Scientist: The target is a Thomasclavelia protein annotated as containing an SseB N-terminal domain, and our sequence may be just one domain of it. The binder is a nanobody, numbered sequentially along its chain.

Target: MIYNYQNNNDLDSLRDILEYLKSNPVYIITKIKISKKRLLTLSKDEIKFLLENPVSIDNKLYFSIFSKKVSKYCLELKLIDYLKLMKKLNVNAIVIDHNLESRLFLSKDTIEYLKYIIAFK

Starting nanobody: QVQLQESGGGLVQPGGSLRLSCAASGSISSIFASGWYRQVPGKERELVATIDIDGETKFADSARGRFTISRGNAKNTVYLQMNNLKPEDTAVYYCWSFYYTERFRMTWGQGTQVTVSS

Structure prediction before any mutation:
Amino acid sequence: MIYNYQNNNDLDSLRDILEYLKSNPVYIITKIKISKKRLLTLSKDEIKFLLENPVSIDNKLYFSIFSKKVSKYCLELKLIDYLKLMKKLNVNAIVIDHNLESRLFLSKDTIEYLKYIIAFK
Amino acid sequence: QVQLQESGGGLVQPGGSLRLSCAASGSISSIFASGWYRQVPGKERELVATIDIDGETKFADSARGRFTISRGNAKNTVYLQMNNLKPEDTAVYYCWSFYYTERFRMTWGQGTQVTVSS
Repeated sequence: MIYNYQNNNDLDSLRDILEYLKSNPVYIITKIKISKKRLLTLSKDEIKFLLENPVSIDNKLYFSIFSKKVSKYCLELKLIDYLKLMKKLNVNAIVIDHNLESRLFLSKDTIEYLKYIIAFK
Repeated sequence: QVQLQESGGGLVQPGGSLRLSCAASGSISSIFASGWYRQVPGKERELVATIDIDGETKFADSARGRFTISRGNAKNTVYLQMNNLKPEDTAVYYCWSFYYTERFRMTWGQGTQVTVSS
């Protein structure tokens, strides 16, 4: 499901991707084992040091998330958690599964809409 | 870029009705979702109603049964019909749209005041 948007770029694929991100956890790569609770209390510079985030692709910064566990050191996050991290890192775009050919990019406006739908429960 | 303009606000007595309109200026290939939120000064925003591309609607508990949301024939305009208004409905009402032109975009209007008072 999540891999179809990049190839289709249509409203149905976007709807499915946004619902997936709302309803399912995602993973980020950490350099050390750390709890979500501790990570969210750290400063911007500490978070940048401990994560393989943000990533630069074609001179643009993305918050890198994964749909499945991809490393021994990775942290499971829910929607609200990775939106908080994106705010601390001043990043407003997402790349999903950037190590795969089926990688997916979500723009600033799509992230704003995602934030909006979590406010409307 | 598209701009949204709200209209139809005003002063109304309790139990009365108002119809808010949200007109889009510019070219829109597809609207993924639209809706309304309201804000009382000093308080957090409250989402009121949404309508998606399939016409599926959702409402806040405070609005359900009293408000309806719809699109005009040209789909450039979104309406919020508010019935049986209460003093608690007093707020600035903002429309928003998430839409596609050459990429997905999110935009908001500047707001229209609704005041429910005797």

What is the site like?

Colleague: It is mostly helical. One stretch of the target presents L11, L14 and R15, next to loop residues N9 and D10. Another presents D109, T110, E112 and the aromatics Y113, Y116 and F120. All structures and binding outcomes here are computed, not measured.

Scientist: How does the starting nanobody sit there?

Colleague: Its CDR3 covers the target's leucines and tyrosines with W96, F98, F104 and M106. F32 in CDR1 reaches L11, R15 and Y113, while framework L47 and CDR2 residues T50 and K58 meet F120. The binder's D54 and R103 form salt bridges with R15 and D109, respectively.

Scientist: Each mutant is built on the best design so far, the template, and compared with it. I'll name changes by binder position. Does F98S improve, impair or maintain binding?

Colleague: It likely impairs it. F98 in CDR3 rests against the target's L14, T110 and Y113, and with serine the mutant has no reliable placement. A small polar side chain presumably cannot cover that largely nonpolar patch.

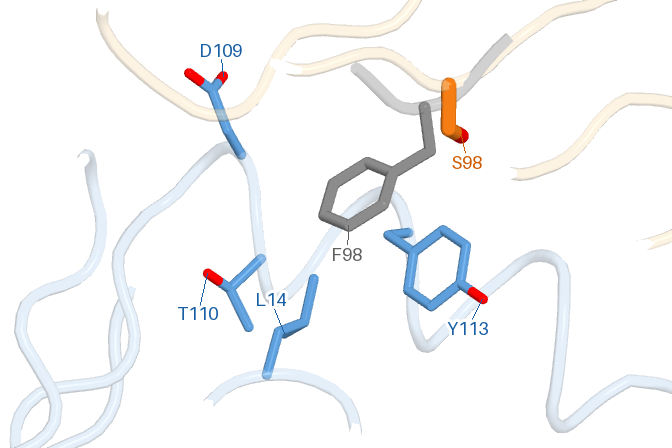
F98S beside target L14, D109, T110 and Y113, with the old side chain in gray, the new one in orange and target residues in blue, as in all close-ups. The close-ups each come from a single predicted structure, whose polar contacts are dashed; the text counts only contacts that most of the models share.

Scientist: Would you call F98L with R103H beneficial, detrimental or neutral?

Colleague: Detrimental, by prediction, and the binding mode is uncertain. These CDR3 changes remove both the ring at 98 and the arginine that pairs with the target's D109. Either could matter.

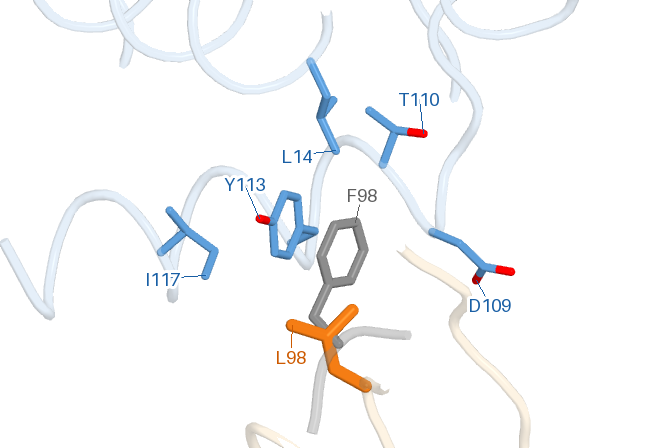
F98L with target L14, D109, T110, Y113 and I117.

Scientist: Is M106H predicted to strengthen or weaken binding?

Colleague: To weaken it. M106 in CDR3 lies against the target's Y113 and Y116, and its backbone hydrogen-bonds to D109. The mutant finds no dependable fit, perhaps because histidine is stiffer and more polar than methionine.

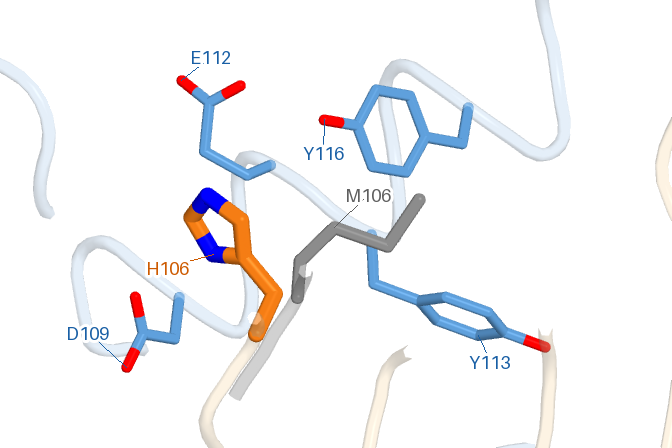
M106H with target D109, E112, Y113 and Y116.

Scientist: What is your estimate for A33Y?

Colleague: It likely impairs binding. A33 in CDR1 touches the target's Y113 with only a methyl group. The tyrosine mutant cannot be placed with confidence, which may mean there is no room for a ring.

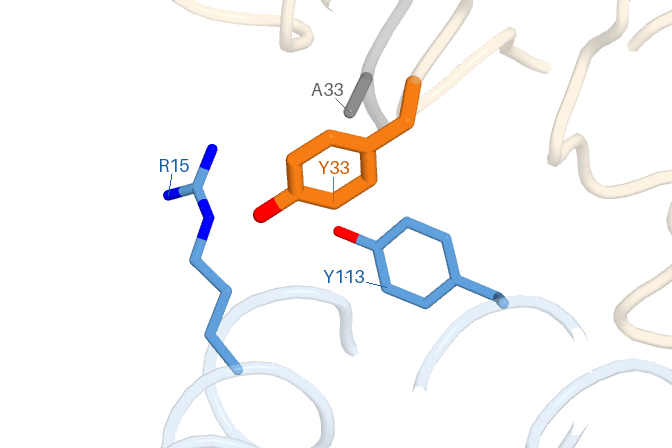
A33Y with target R15 and Y113.

Scientist: Which label fits F59M together with W96M?

Colleague: Detrimental, as modelled, with no trustworthy complex. F59 in CDR2 only grazes the target's F120, whereas W96 in CDR3 leans on Y113 and Y116. Losing the broad tryptophan ring is a plausible cause, but the changes are not separated.

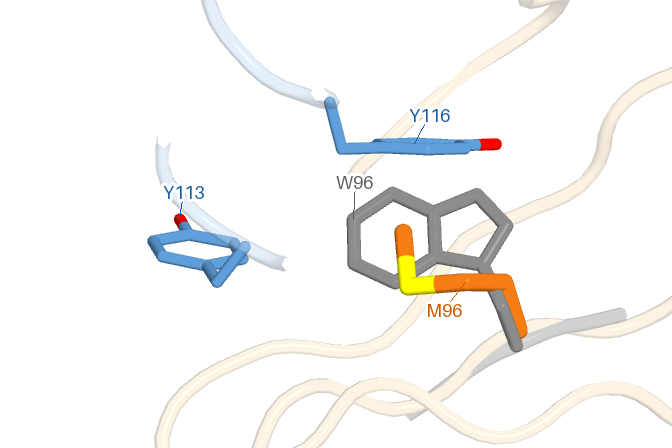
W96M, laid onto the template's pose, with target Y113 and Y116.

Scientist: Should F98N strengthen or weaken binding?

Colleague: It is predicted to weaken it, and the docking is uncertain. Asparagine brings a short, polar amide where phenylalanine covers the target's L14, T110 and Y113, probably a poor match for that surface.

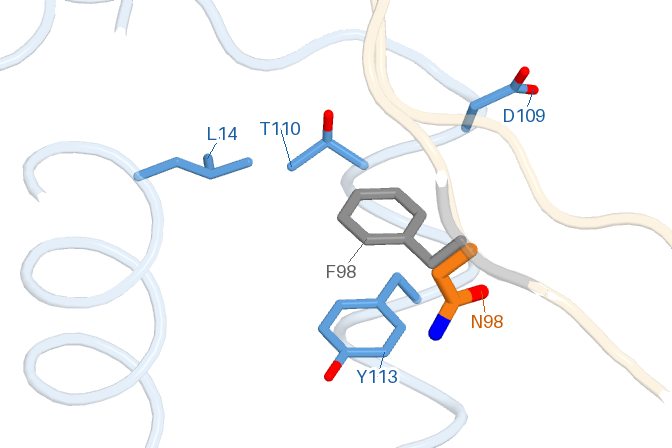
F98N, laid onto the template's pose, with target L14, D109, T110 and Y113.

Scientist: Does F98V improve, impair or maintain binding?

Colleague: It likely impairs it, again without a settled pose. Valine is nonpolar, so hydrophobicity alone seems insufficient. Spanning the target's L14 and Y113 may take the reach and flat face of a ring.

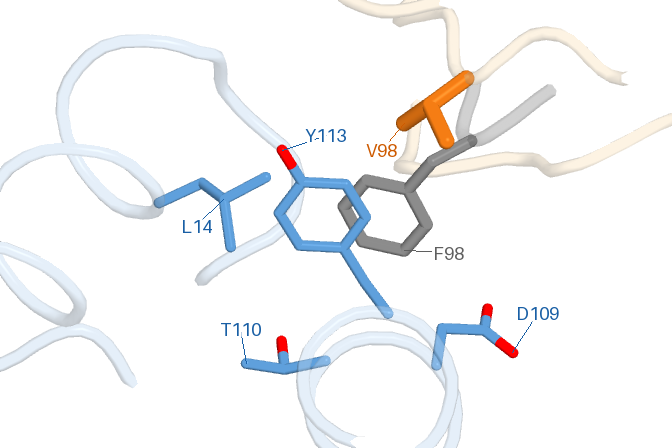
F98V with target L14, D109, T110 and Y113.

Scientist: Is Y100D beneficial, detrimental or neutral?

Colleague: Detrimental in the prediction, which offers no convincing arrangement. Y100 in CDR3 only brushes the target's N9, so its contacts explain little. Losing a large ring, or adding negative charge near the target's D10, might be responsible.

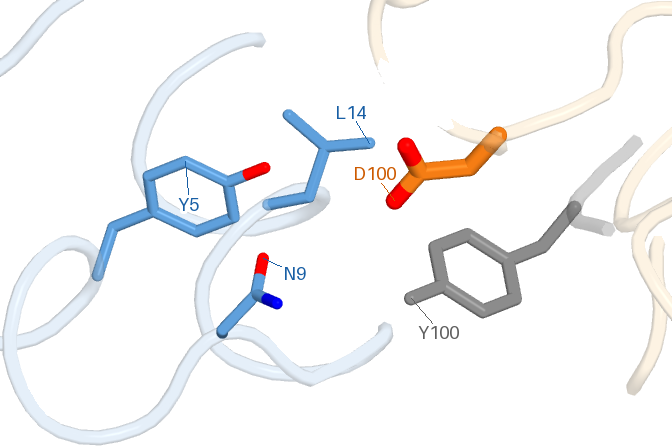
Y100D, laid onto the template's pose, with target Y5, N9 and L14.

Scientist: Is F104I predicted to strengthen or weaken binding?

Colleague: To strengthen it greatly, so this becomes the template. F104 in CDR3 contacts the target's L11 and L14; isoleucine keeps both and adds T110 and Y113. Elsewhere, the binder's F98 gains E112 and Y116, and T50 gains Y116, while F32 leaves R15, A33 leaves Y113 and L47 leaves Y116. The compact, branched side chain seems to nest better between the helices and let the interface resettle.

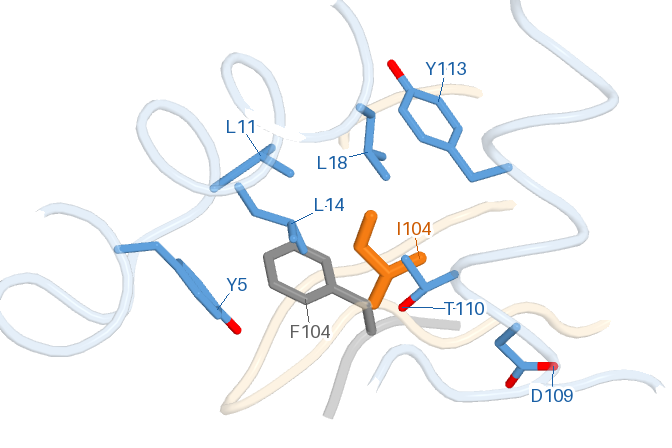
F104I with target Y5, L11, L14, L18, D109, T110 and Y113.

Scientist: How do you expect Y100W to affect binding?

Colleague: It likely improves it, and we carry it forward. In the current template, Y100 hydrogen-bonds to the backbone of the target's N9 and lies against D10 and L11. Tryptophan gives up that bond but touches all three residues and reaches L14. The wider nonpolar cover apparently outweighs this loss and that of a hydrogen bond from the binder's R103 to S107.

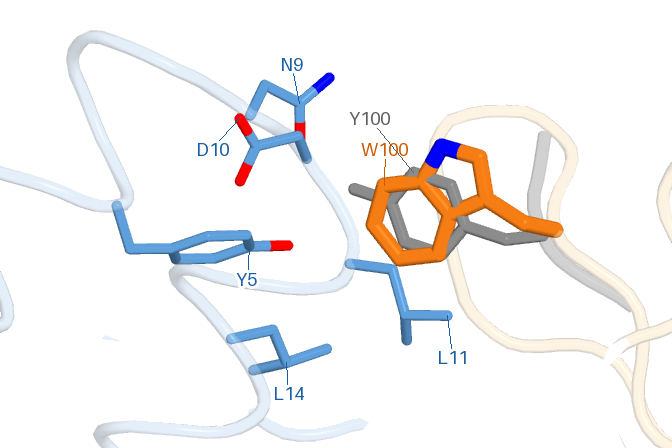
Y100W with target Y5, N9, D10, L11 and L14.

Scientist: How would you label F98I with I104N?

Colleague: Strongly detrimental, as computed, with no credible pose. F98 now rests on the target's E112, Y113 and Y116, and I104 sits among L11, L14, T110 and Y113. Removing the ring and putting an amide in that nonpolar hollow could both hurt, in unknown shares.

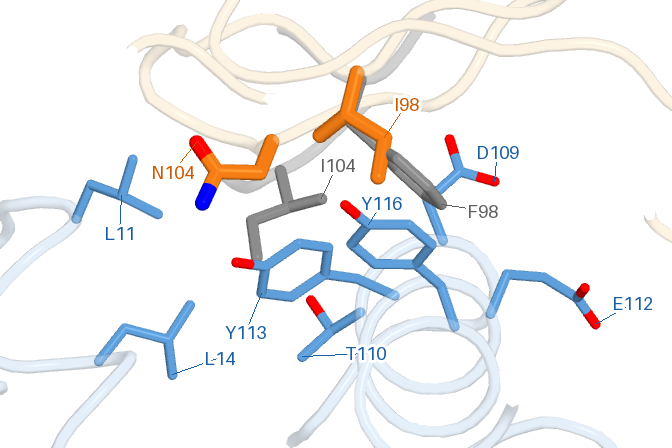
I104N and F98I, laid onto the template's pose, with target L11, L14, D109, T110, E112, Y113 and Y116.

Scientist: Do T50F and W96Y together strengthen or weaken binding?

Colleague: They are predicted to strengthen it, and both enter the template. In CDR2, T50 touches the target's Y116 and F120, whereas F50 touches Y113 and F120. Y96 keeps the tryptophan's contact with Y116. That target tyrosine also gains a hydrogen bond from framework R45 and contacts from L47 and M106, though W100 loses N9. A larger residue at 50 and a smaller one at 96 may share the aromatic surface well, but neither earns the credit alone.

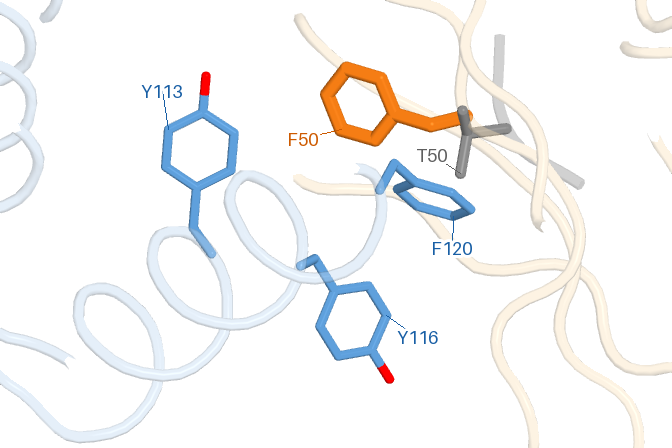
T50F with target Y113, Y116 and F120.

Scientist: Does F32L improve, impair or maintain binding?

Colleague: It likely impairs it. F32 spans the target's L11 and Y113, and leucine holds only L11. The binder's I104 also loses L11, and framework E44 loses a salt bridge with the target's K87. The ring may help seat the surrounding interface.

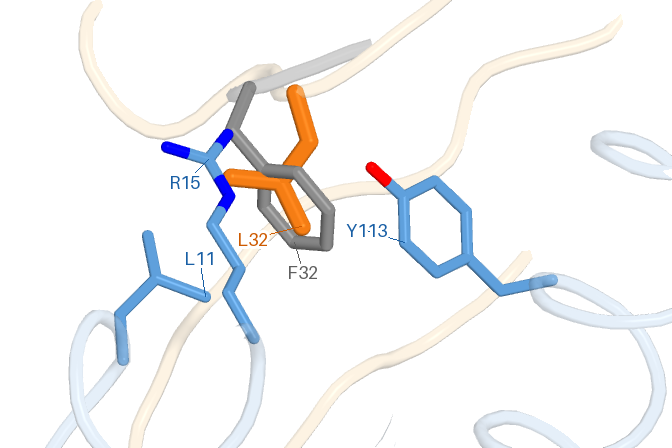
F32L with target L11, R15 and Y113.

Scientist: Is the reversion I104F beneficial, detrimental or neutral?

Colleague: Strongly detrimental, by prediction. Phenylalanine keeps isoleucine's contacts with the target's L14, D109, T110 and Y113 but loses L11. The binder's I53 picks up L11 and R15, and D54 pairs with R15, without making up the difference. Shape at 104 seems to count for more than bulk.

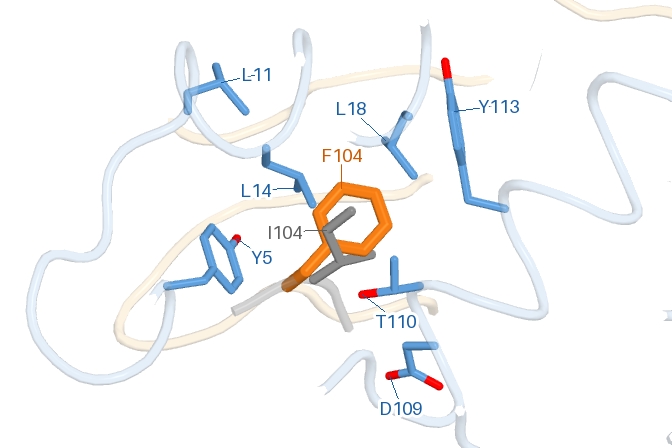
I104F with target Y5, L11, L14, L18, D109, T110 and Y113.

Scientist: Is Y96R predicted to strengthen or weaken binding?

Colleague: To weaken it greatly, leaving the binding mode unresolved. Y96 lies against the target's Y116. Arginine can stack on aromatics, but here a flexible, charged side chain seems a poor substitute for a ring.

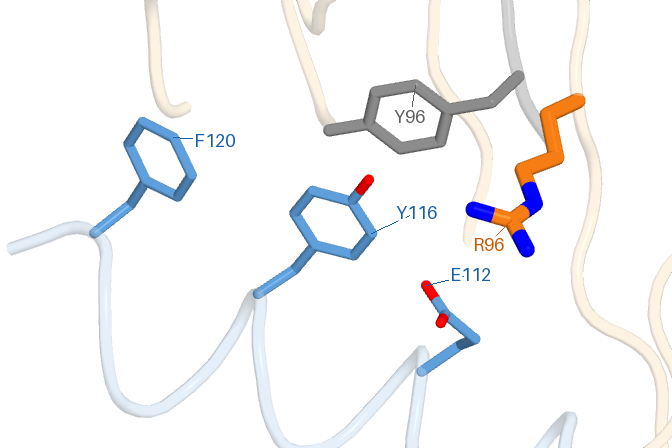
Y96R with target E112, Y116 and F120.

Scientist: What is your estimate for Y96R combined with I104R?

Colleague: It likely impairs binding severely, and no reliable complex emerges. Besides removing the ring beside the target's Y116, it puts a charge where isoleucine meets L11 and L14. Y96R alone already predicts a large loss, so I104R cannot be judged separately.

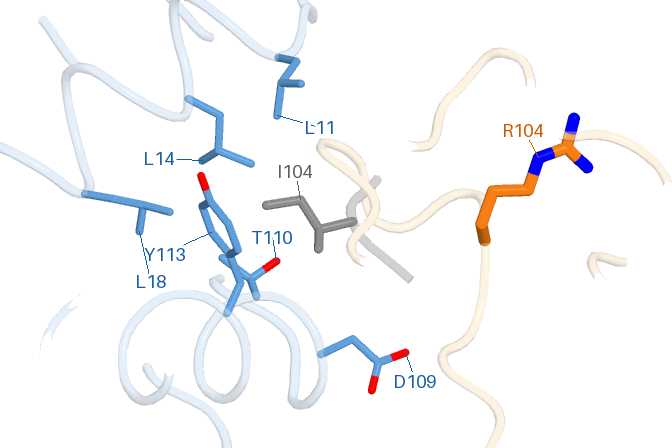
I104R, laid onto the template's pose, with target L11, L14, L18, D109, T110 and Y113.

Scientist: Which label fits K58V?

Colleague: Strongly detrimental, as modelled. K58 in CDR2 touches the target's F120 and sits near the like-charged K22. Valine keeps F120 and removes the apparent repulsion, so local contacts don't explain the result. Elsewhere, the binder's E44 loses K87, R45 trades its Y116 hydrogen bond for a salt bridge with E112, F50 gains Y116 and I53 gains R15. The nanobody may be shifting to a less favorable position.

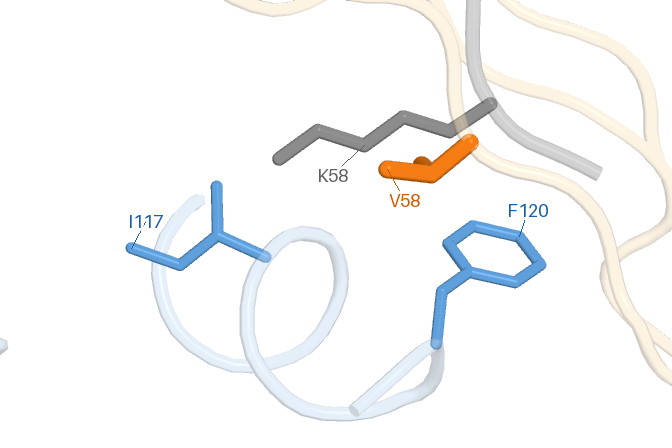
K58V with target I117 and F120.

Scientist: Should F32V strengthen or weaken binding?

Colleague: It is predicted to weaken it. Valine still touches the target's L11 and Y113, and the binder's W100 and E102 gain contact with N9, so the reason is not obvious. As with F32L, though, I104 loses L11, hinting that the ring supports neighboring packing.

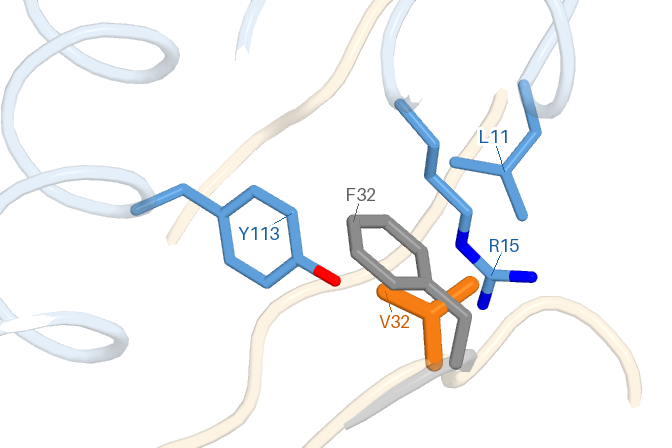
F32V with target L11, R15 and Y113.

Scientist: Does W100V improve, impair or maintain binding?

Colleague: It likely impairs it greatly. Tryptophan covers the target's D10, L11 and L14, while valine reaches only N9 and L11. The binder's I104 loses L11 and Y113, and E44 loses K87, although A33 regains Y113 and D54 pairs with R15. The large ring probably helps enclose the leucine patch.

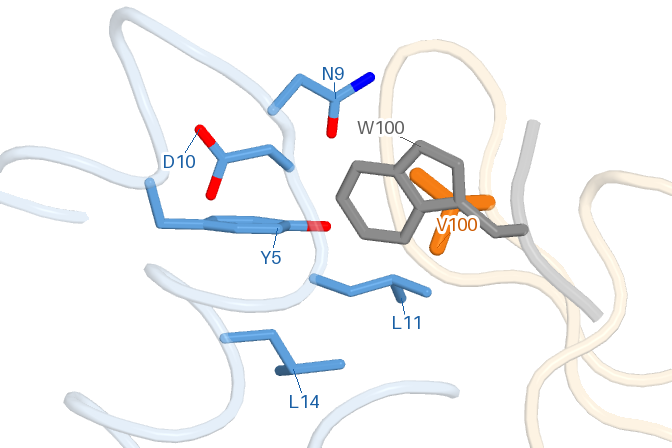
W100V with target Y5, N9, D10, L11 and L14.

Scientist: Which design comes out best overall?

Colleague: The template carrying T50F, W96Y, Y100W and F104I. It is predicted to bind far better than the start, with a confidently modelled interface.

Its sequence is: QVQLQESGGGLVQPGGSLRLSCAASGSISSIFASGWYRQVPGKERELVAFIDIDGETKFADSARGRFTISRGNAKNTVYLQMNNLKPEDTAVYYCYSFYWTERIRMTWGQGTQVTVSS

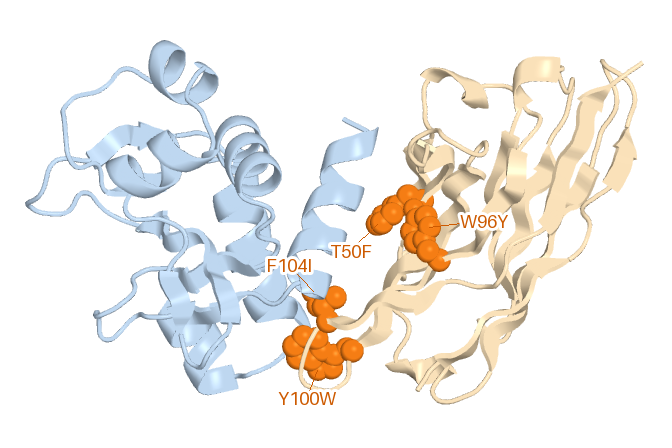
The final complex, with the target in pale blue, the binder in pale orange and side chains that differ from the start as orange spheres.

Scientist: So what does this target want from a binder?

Colleague: The predictions favor close-fitting nonpolar cover of two neighboring patches. At the target's L11 and L14, they favor branched isoleucine at binder position 104, a large tryptophan at 100, and phenylalanine at 32, bridging to Y113. Along the target's Y113, Y116 and F120, they favor phenylalanine at 98, methionine at 106, and F50 with Y96, supported only as a pair.

Polar contacts complete the modelled interface: binder E44 with target K87, R45 with Y116, and the M106 backbone with D109. Lysine is preferred to valine at 58, despite the target's nearby K22.

The predictions argue against smaller side chains at 32, 98 and 100, phenylalanine at 104, arginine at 96 and, in the starting design, tyrosine at 33 or histidine at 106. They give little reason to trade the fit on those two patches for an extra salt bridge.